Tuning a nanobody against an Alphabaculovirus endonuclease

An aspartate sits at the end of a helix in this Alphabaculovirus endonuclease, with an arginine and a leucine in the loop just beyond it and a set of strands nearby. This surface is the target site for a nanobody binder. All structures here are computed, and every statement about binding comes from a prediction of the interface, with nothing measured.

Target sequence: MRHQSLYALYIIKTASRQYYTGISKNISQRFRQHQSGRGAKFLRSKTDLQLVYCSQNILCLGCALRVERRLKKRPISFKLKLIDRLINLEQLISFDCERNLCRK

Starting nanobody: QVQLVESGGGLVQAGGSLRLSCAASGSTFSDYNMGWYRQAPGKQREVVATSNTDGIPLYADSVKGRFTISRDNDKNTVDLQMNNLKPEDTADYYCRALAFSRSIVQDEYWGQGTQVTVSS

Residues are numbered sequentially along each chain, without an antibody numbering scheme. Each step makes one substitution in the template, meaning the best design so far, and is judged against it.

Step 1. Binder Ile104, in CDR3, rests against target Ile27, Ser28 and Leu51. What does I104V do?

Result: Predicted binding is essentially unchanged, and the template stays. Valine reaches the same target residues, so the extra carbon of isoleucine seems to add little in this pose.

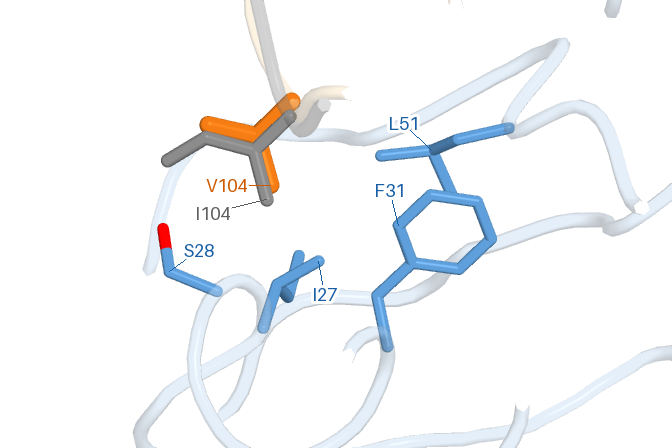
I104V beside target Ile27, Ser28, Phe31 and Leu51, with the old side chain gray, the new one orange and target residues blue. Each close-up shows one of several predicted models, with close polar atoms joined by dashes; the description keeps to bonds found in a majority of the models.

Step 2. Binder Ser101, in CDR3, only grazes target Gln50 and Leu51. How does S101G fare?

Result: The modelled interaction is about as strong as before, and serine is kept. Glycine makes the same faint contact, suggesting that the hydroxyl does little at the interface.

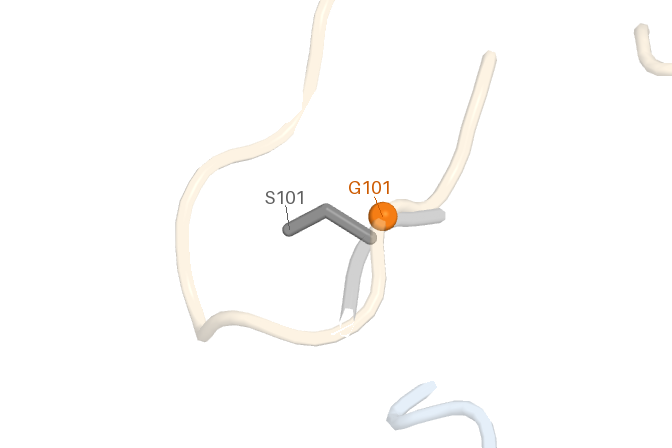
S101G, with no target residue near enough to be drawn.

Step 3. Binder Arg102, in CDR3, forms a salt bridge with target Asp48 and a backbone hydrogen bond to target Gln35. What follows from R102T?

Result: Predicted binding holds level, so the template stands. Threonine gives up both polar contacts and lies against target Phe31, which may offset the loss.

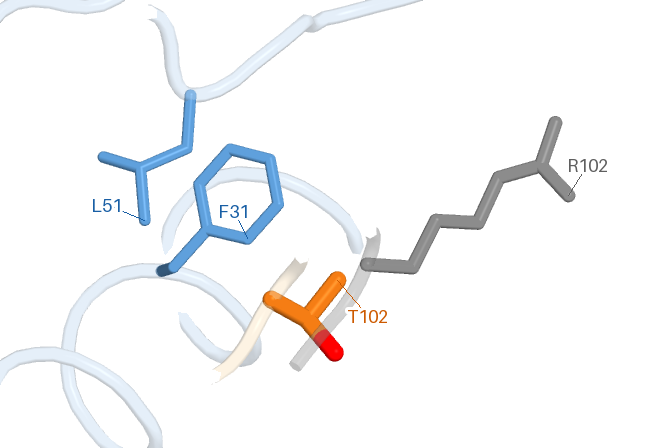
R102T near target Phe31 and Leu51, with the old binder laid onto the new pose.

Step 4. Binder Tyr59, in CDR2, brushes target Leu86. Does Y59W make a difference?

Result: The variant is expected to bind about equally well and is not adopted. The larger ring still only skims Leu86. Binder Lys64 is no longer close to the like charge of target Lys81, but with no evident benefit.

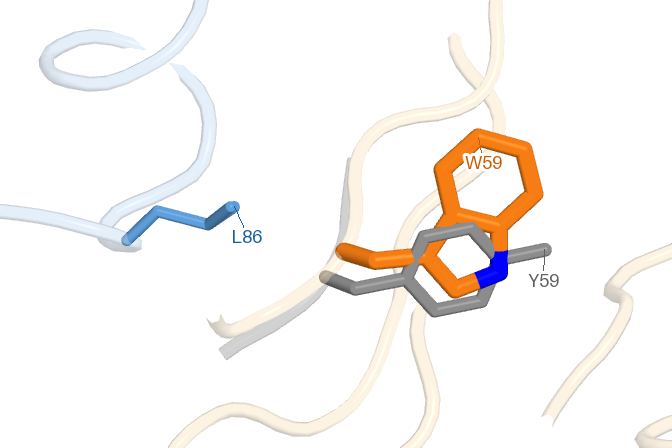
Y59W beside target Leu86.

Step 5. Binder Gln106, in CDR3, hydrogen-bonds to the backbone of target Leu51. What happens with Q106P?

Result: Predicted binding is about the same, and glutamine stays. Proline makes no lasting target contact, and binder Tyr37 loses its hydrogen bond to the backbone of target Asp84. Neither bond appears essential here.

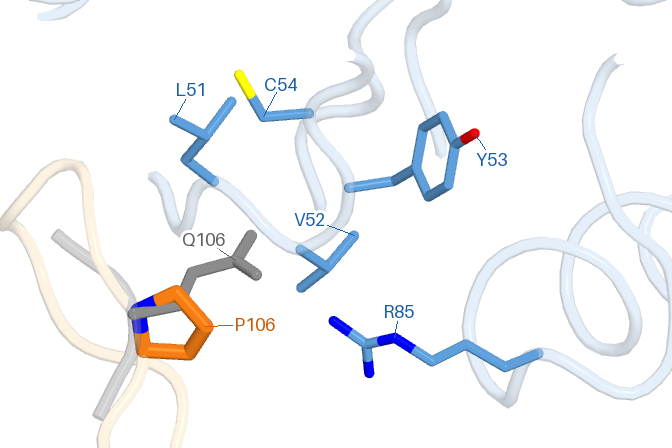
Q106P with target Leu51, Val52, Tyr53, Cys54 and Arg85.

Step 6. Binder Asp54, in CDR2, forms salt bridges with target Lys13 and Arg17 and also leans on the latter. What is the effect of D54M?

Result: The modelled interaction gets much weaker, and the template is retained. The variant cannot be placed reliably on the target. A neutral methionine cannot pair with these basic residues, so the lost charge is the likely cause.

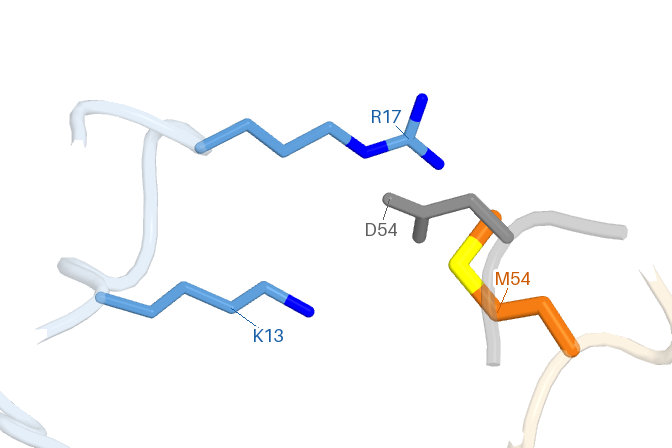
D54M beside target Lys13 and Arg17.

Step 7. Binder Thr53, in CDR2, hydrogen-bonds to target Lys13. How does T53Y compare?

Result: Predicted binding is reduced, so threonine remains. No dependable pose emerges. A bulky ring may fit poorly where a short side chain brings its hydroxyl up to the lysine.

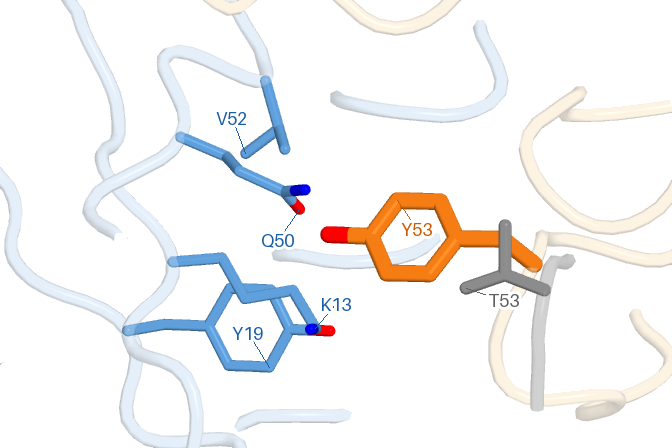
T53Y among target Lys13, Tyr19, Gln50 and Val52.

Step 8. Binder Leu58, in CDR2, lies against target Leu80, Lys81, Asp84 and Leu86, around the end of the helix. What does L58Y bring?

Result: Predicted binding is improved, and this design becomes the template. Tyr58 itself keeps only the Leu86 contact. Elsewhere, binder Arg96 gains a salt bridge with target Asp84 and a hydrogen bond to its backbone, and binder Asn33 settles against the same aspartate. Binder Tyr37 loses its bond to Asp84, binder Ile56 leaves target Leu80, and binder Lys64 is no longer near target Lys81. The benefit may therefore be indirect, with the ring seating the binder so that the charge of Asp84 is better matched.

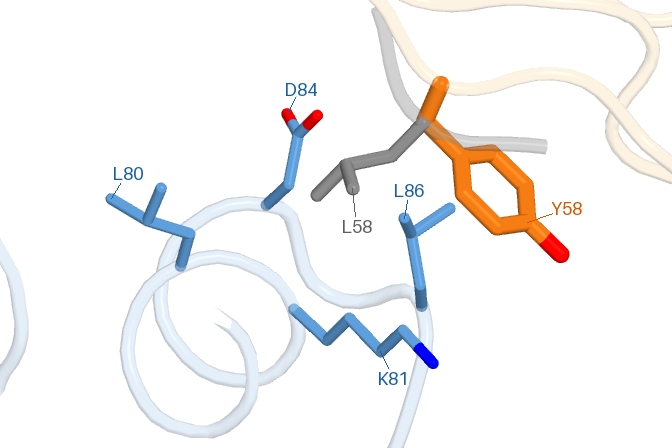
L58Y with target Leu80, Lys81, Asp84 and Leu86.

Step 9. In this template, binder Arg102 has only glancing contact with target Phe31 and Gln35. What does R102T do now?

Result: The variant is expected to be a far weaker binder and is dropped. Its pose is uncertain, and the slight contacts of arginine do not explain the loss. A substitution that is neutral in one template can be costly in another.

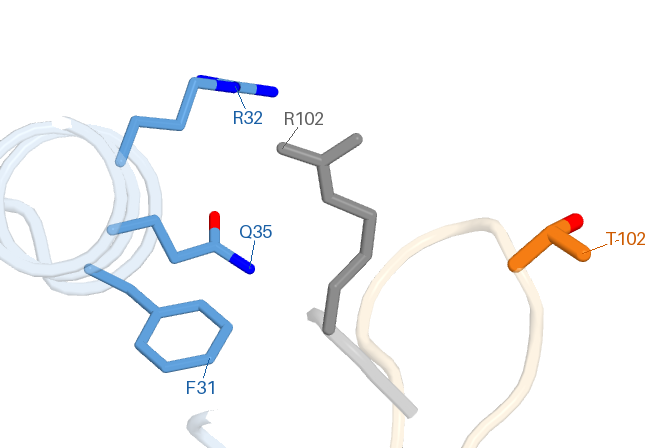
R102T laid onto the earlier design's pose, near target Phe31, Arg32 and Gln35.

Step 10. Binder Tyr58 rests on target Leu86. How does the design respond to Y58E?

Result: Predicted binding falls sharply, and tyrosine is kept. There is no trustworthy pose to inspect, but glutamate would probably put a charge against the nonpolar leucine and near the like charge of target Asp84.

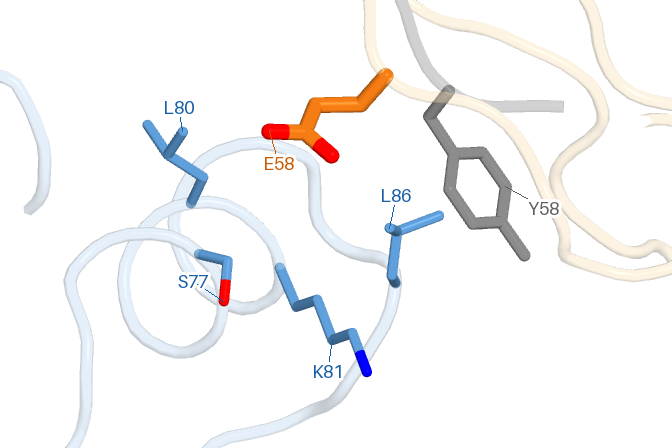
Y58E with target Ser77, Leu80, Lys81 and Leu86.

Step 11. Binder Ser103, in CDR3, just reaches target Leu51. What comes of S103G?

Result: The modelled interaction gets stronger, and S103G joins L58Y in the template. The pose shifts, and the Gly103 backbone hydrogen-bonds to the backbones of target Leu51 and Cys54, as well as to target Arg85. Binder Phe100 and Val105 move against Arg85, and binder Asn52 gains a hydrogen bond to target Asp84. In exchange, binder Thr50 loses its bond to Asp84, binder Asn33 its packing there, and binder Val47 its contact with target Leu86. Being flexible and without a side chain, glycine plausibly lets the loop come close enough to pair with the target strand.

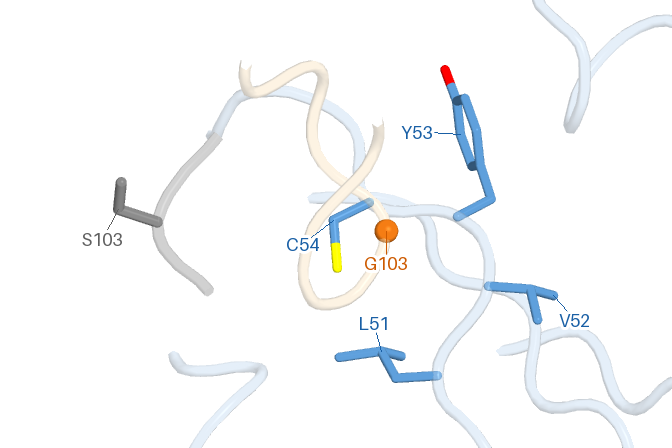
S103G along target Leu51, Val52, Tyr53 and Cys54, with the old binder laid onto the new pose.

Step 12. Binder Arg102 now lightly touches target Leu51 and Cys54. How does R102T fare next to the glycine?

Result: Predicted binding is greatly reduced, and arginine stays. Thr102 has no stable target contact, and the pose shifts. Binder Gly103 loses its backbone bond with target Leu51, binder Asn52 its bond to target Asp84, and binder Phe100 its contact with target Arg85, while older contacts of binder Val47, Thr50 and Thr53 return. Arginine may support this template's loop arrangement indirectly.

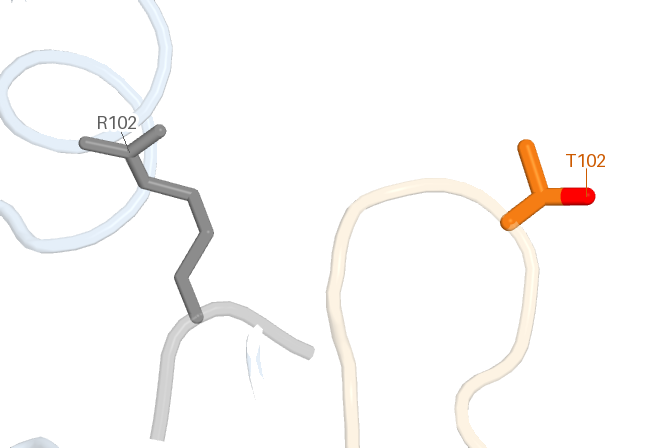
R102T with the old binder laid onto the new pose and no target residue near enough to be drawn.

Step 13. Binder Asn52, in CDR2, sits against target Asp84 and hydrogen-bonds to it. What does N52G do?

Result: A much weaker binder is expected, so the template stands. The model finds no convincing placement. Glycine has no side chain to offer the aspartate, which probably costs both the bond and the packing.

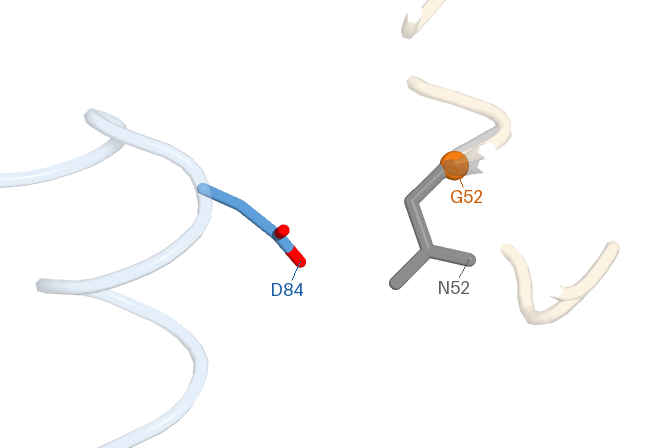
N52G laid onto the earlier design's pose, beside target Asp84.

Step 14. With binder Asn52 still bonded to target Asp84, what about N52H?

Result: The modelled interaction weakens greatly, and asparagine is retained. The pose is again unresolved. Histidine can donate a hydrogen bond, so the two substitutions together suggest that the size and geometry of the amide matter too.

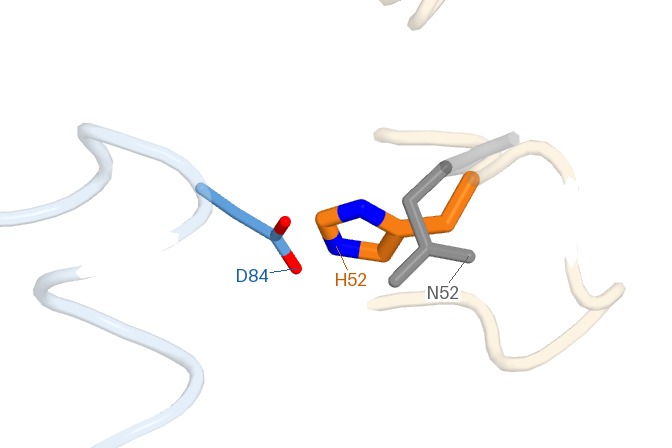
N52H laid onto the earlier design's pose, next to target Asp84.

Step 15. Binder Leu98, in CDR3, presses against target Arg85. What is the effect of L98M?

Result: Predicted binding drops steeply, and leucine remains. No reliable pose is available to show why. Methionine is also hydrophobic, but its longer, more flexible chain may not reproduce the fit of branched leucine.

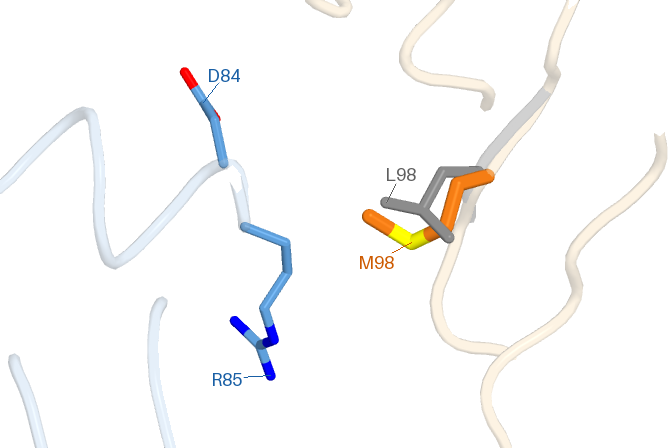
L98M laid onto the earlier design's pose, by target Asp84 and Arg85.

Step 16. Binder Ile104 now makes only marginal contact with target Cys54 and Arg85. What happens with I104Y?

Result: The variant is expected to be a stronger binder, and I104Y is carried into the template. Tyr104 lies against target Cys54, and binder Tyr58 adds a contact with target Lys81. The broad ring probably covers strand surface that isoleucine hardly reaches in this pose.

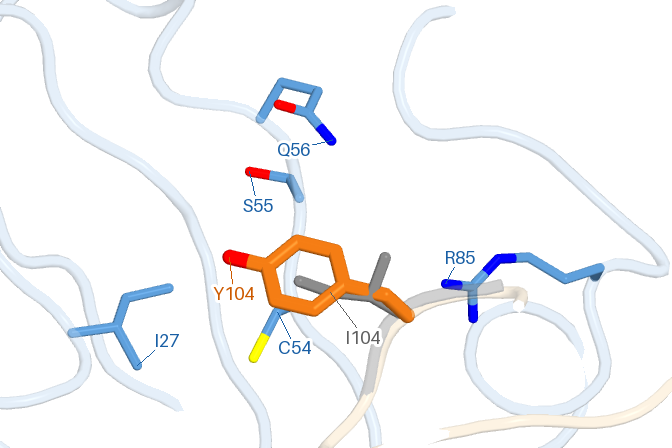
I104Y with target Ile27, Cys54, Ser55, Gln56 and Arg85.

Step 17. Binder Tyr104 rests against target Cys54. How does Y104M compare?

Result: Predicted binding is reduced, so tyrosine stays. Methionine, like isoleucine before it, only brushes target Cys54 and Arg85. This suggests that a flat ring serves better here than an aliphatic chain.

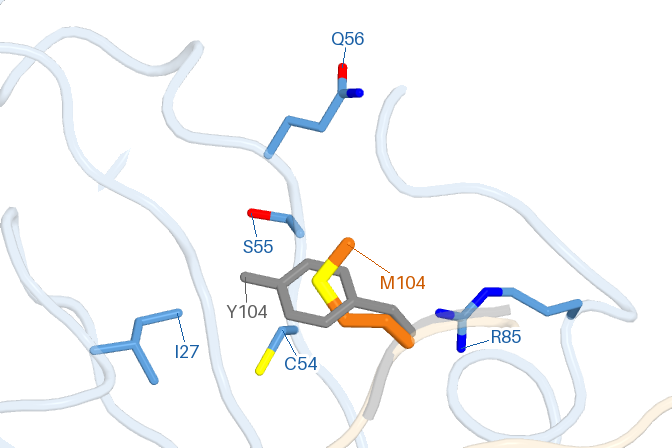
Y104M with target Ile27, Cys54, Ser55, Gln56 and Arg85.

Step 18. Binder Tyr58 contacts target Lys81 and Leu86. With CDR3 altered, what does the reversion Y58L do?

Result: The modelled interaction becomes far weaker, and the template keeps tyrosine. Leucine regains its original contacts with target Leu80, Lys81, Asp84 and Leu86, but the binder adopts a different pose. Tyrosine seems to matter for how it orients the whole binder, even though leucine touches more of the target.

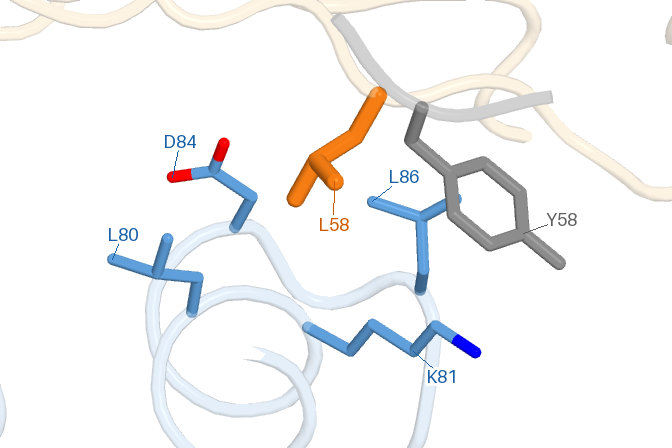
Y58L among target Leu80, Lys81, Asp84 and Leu86.

Step 19. Binder Leu98 lies against target Arg85, the neighbor of Asp84. What follows from L98R?

Result: Predicted binding is much reduced, and the substitution is discarded. The variant has no well-defined pose. Repulsion from Arg85 may contribute, but since neutral methionine also fares badly, loss of the compact leucine shape is the likelier common cause.

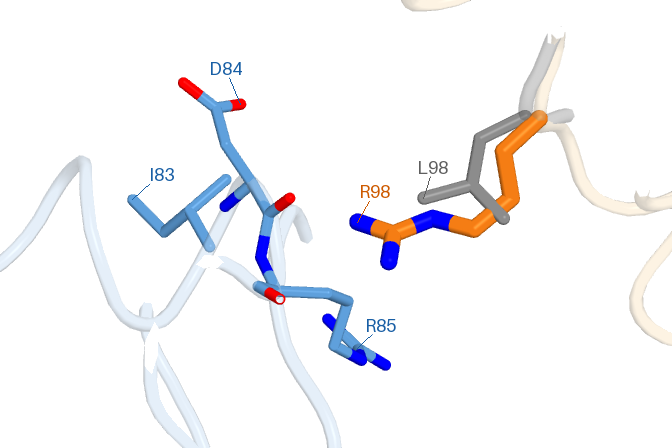
L98R laid onto the earlier design's pose, near target Ile83, Asp84 and Arg85.

The best design overall is L58Y/S103G/I104Y. It is expected to be a far stronger binder than the starting nanobody, although its interface is predicted with only moderate confidence.

Final nanobody: QVQLVESGGGLVQAGGSLRLSCAASGSTFSDYNMGWYRQAPGKQREVVATSNTDGIPYYADSVKGRFTISRDNDKNTVDLQMNNLKPEDTADYYCRALAFSRGYVQDEYWGQGTQVTVSS

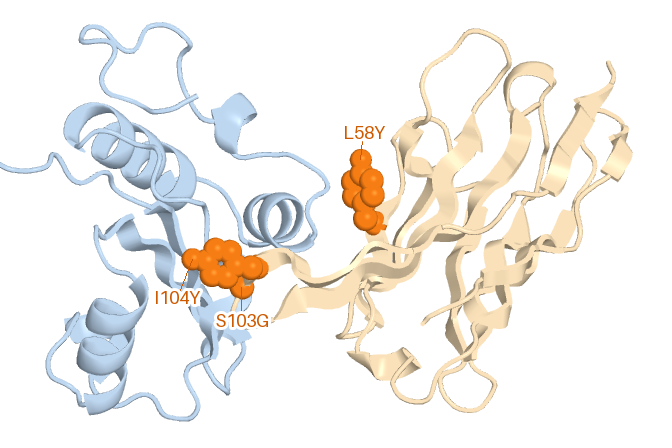
The whole final complex, with the target pale blue, the binder pale orange and the side chains that differ from the start as orange spheres.

Against this target, the predictions favor a binder that meets the end of the helix with CDR2 and the strand and adjoining arginine with CDR3. In CDR2, they favor the amide of Asn52 for target Asp84, the negative charge of Asp54 for target Lys13, and the aromatic ring of Tyr58 against target Lys81 and Leu86. Binder Ile56 adds a contact with target Leu80, though no substitution tests it.

In CDR3, they favor glycine at 103, whose backbone bonds to target Cys54 and Arg85, and a tyrosine ring at 104 over Cys54. Binder Leu98, Phe100 and Val105 gather nonpolar surface around target Arg85, with leucine preferred at 98 over both longer side chains tried. Binder Arg102 is worth keeping once Tyr58 is present, despite its scant direct contact.

The predictions disfavor removing the charge at binder position 54, a bulky ring at 53, glycine or histidine at 52, and glutamate or a return to leucine at 58. The gains in CDR3 come at positions that previously only graze the strand, and because the pose can move, each substitution is best judged in the template that will carry it.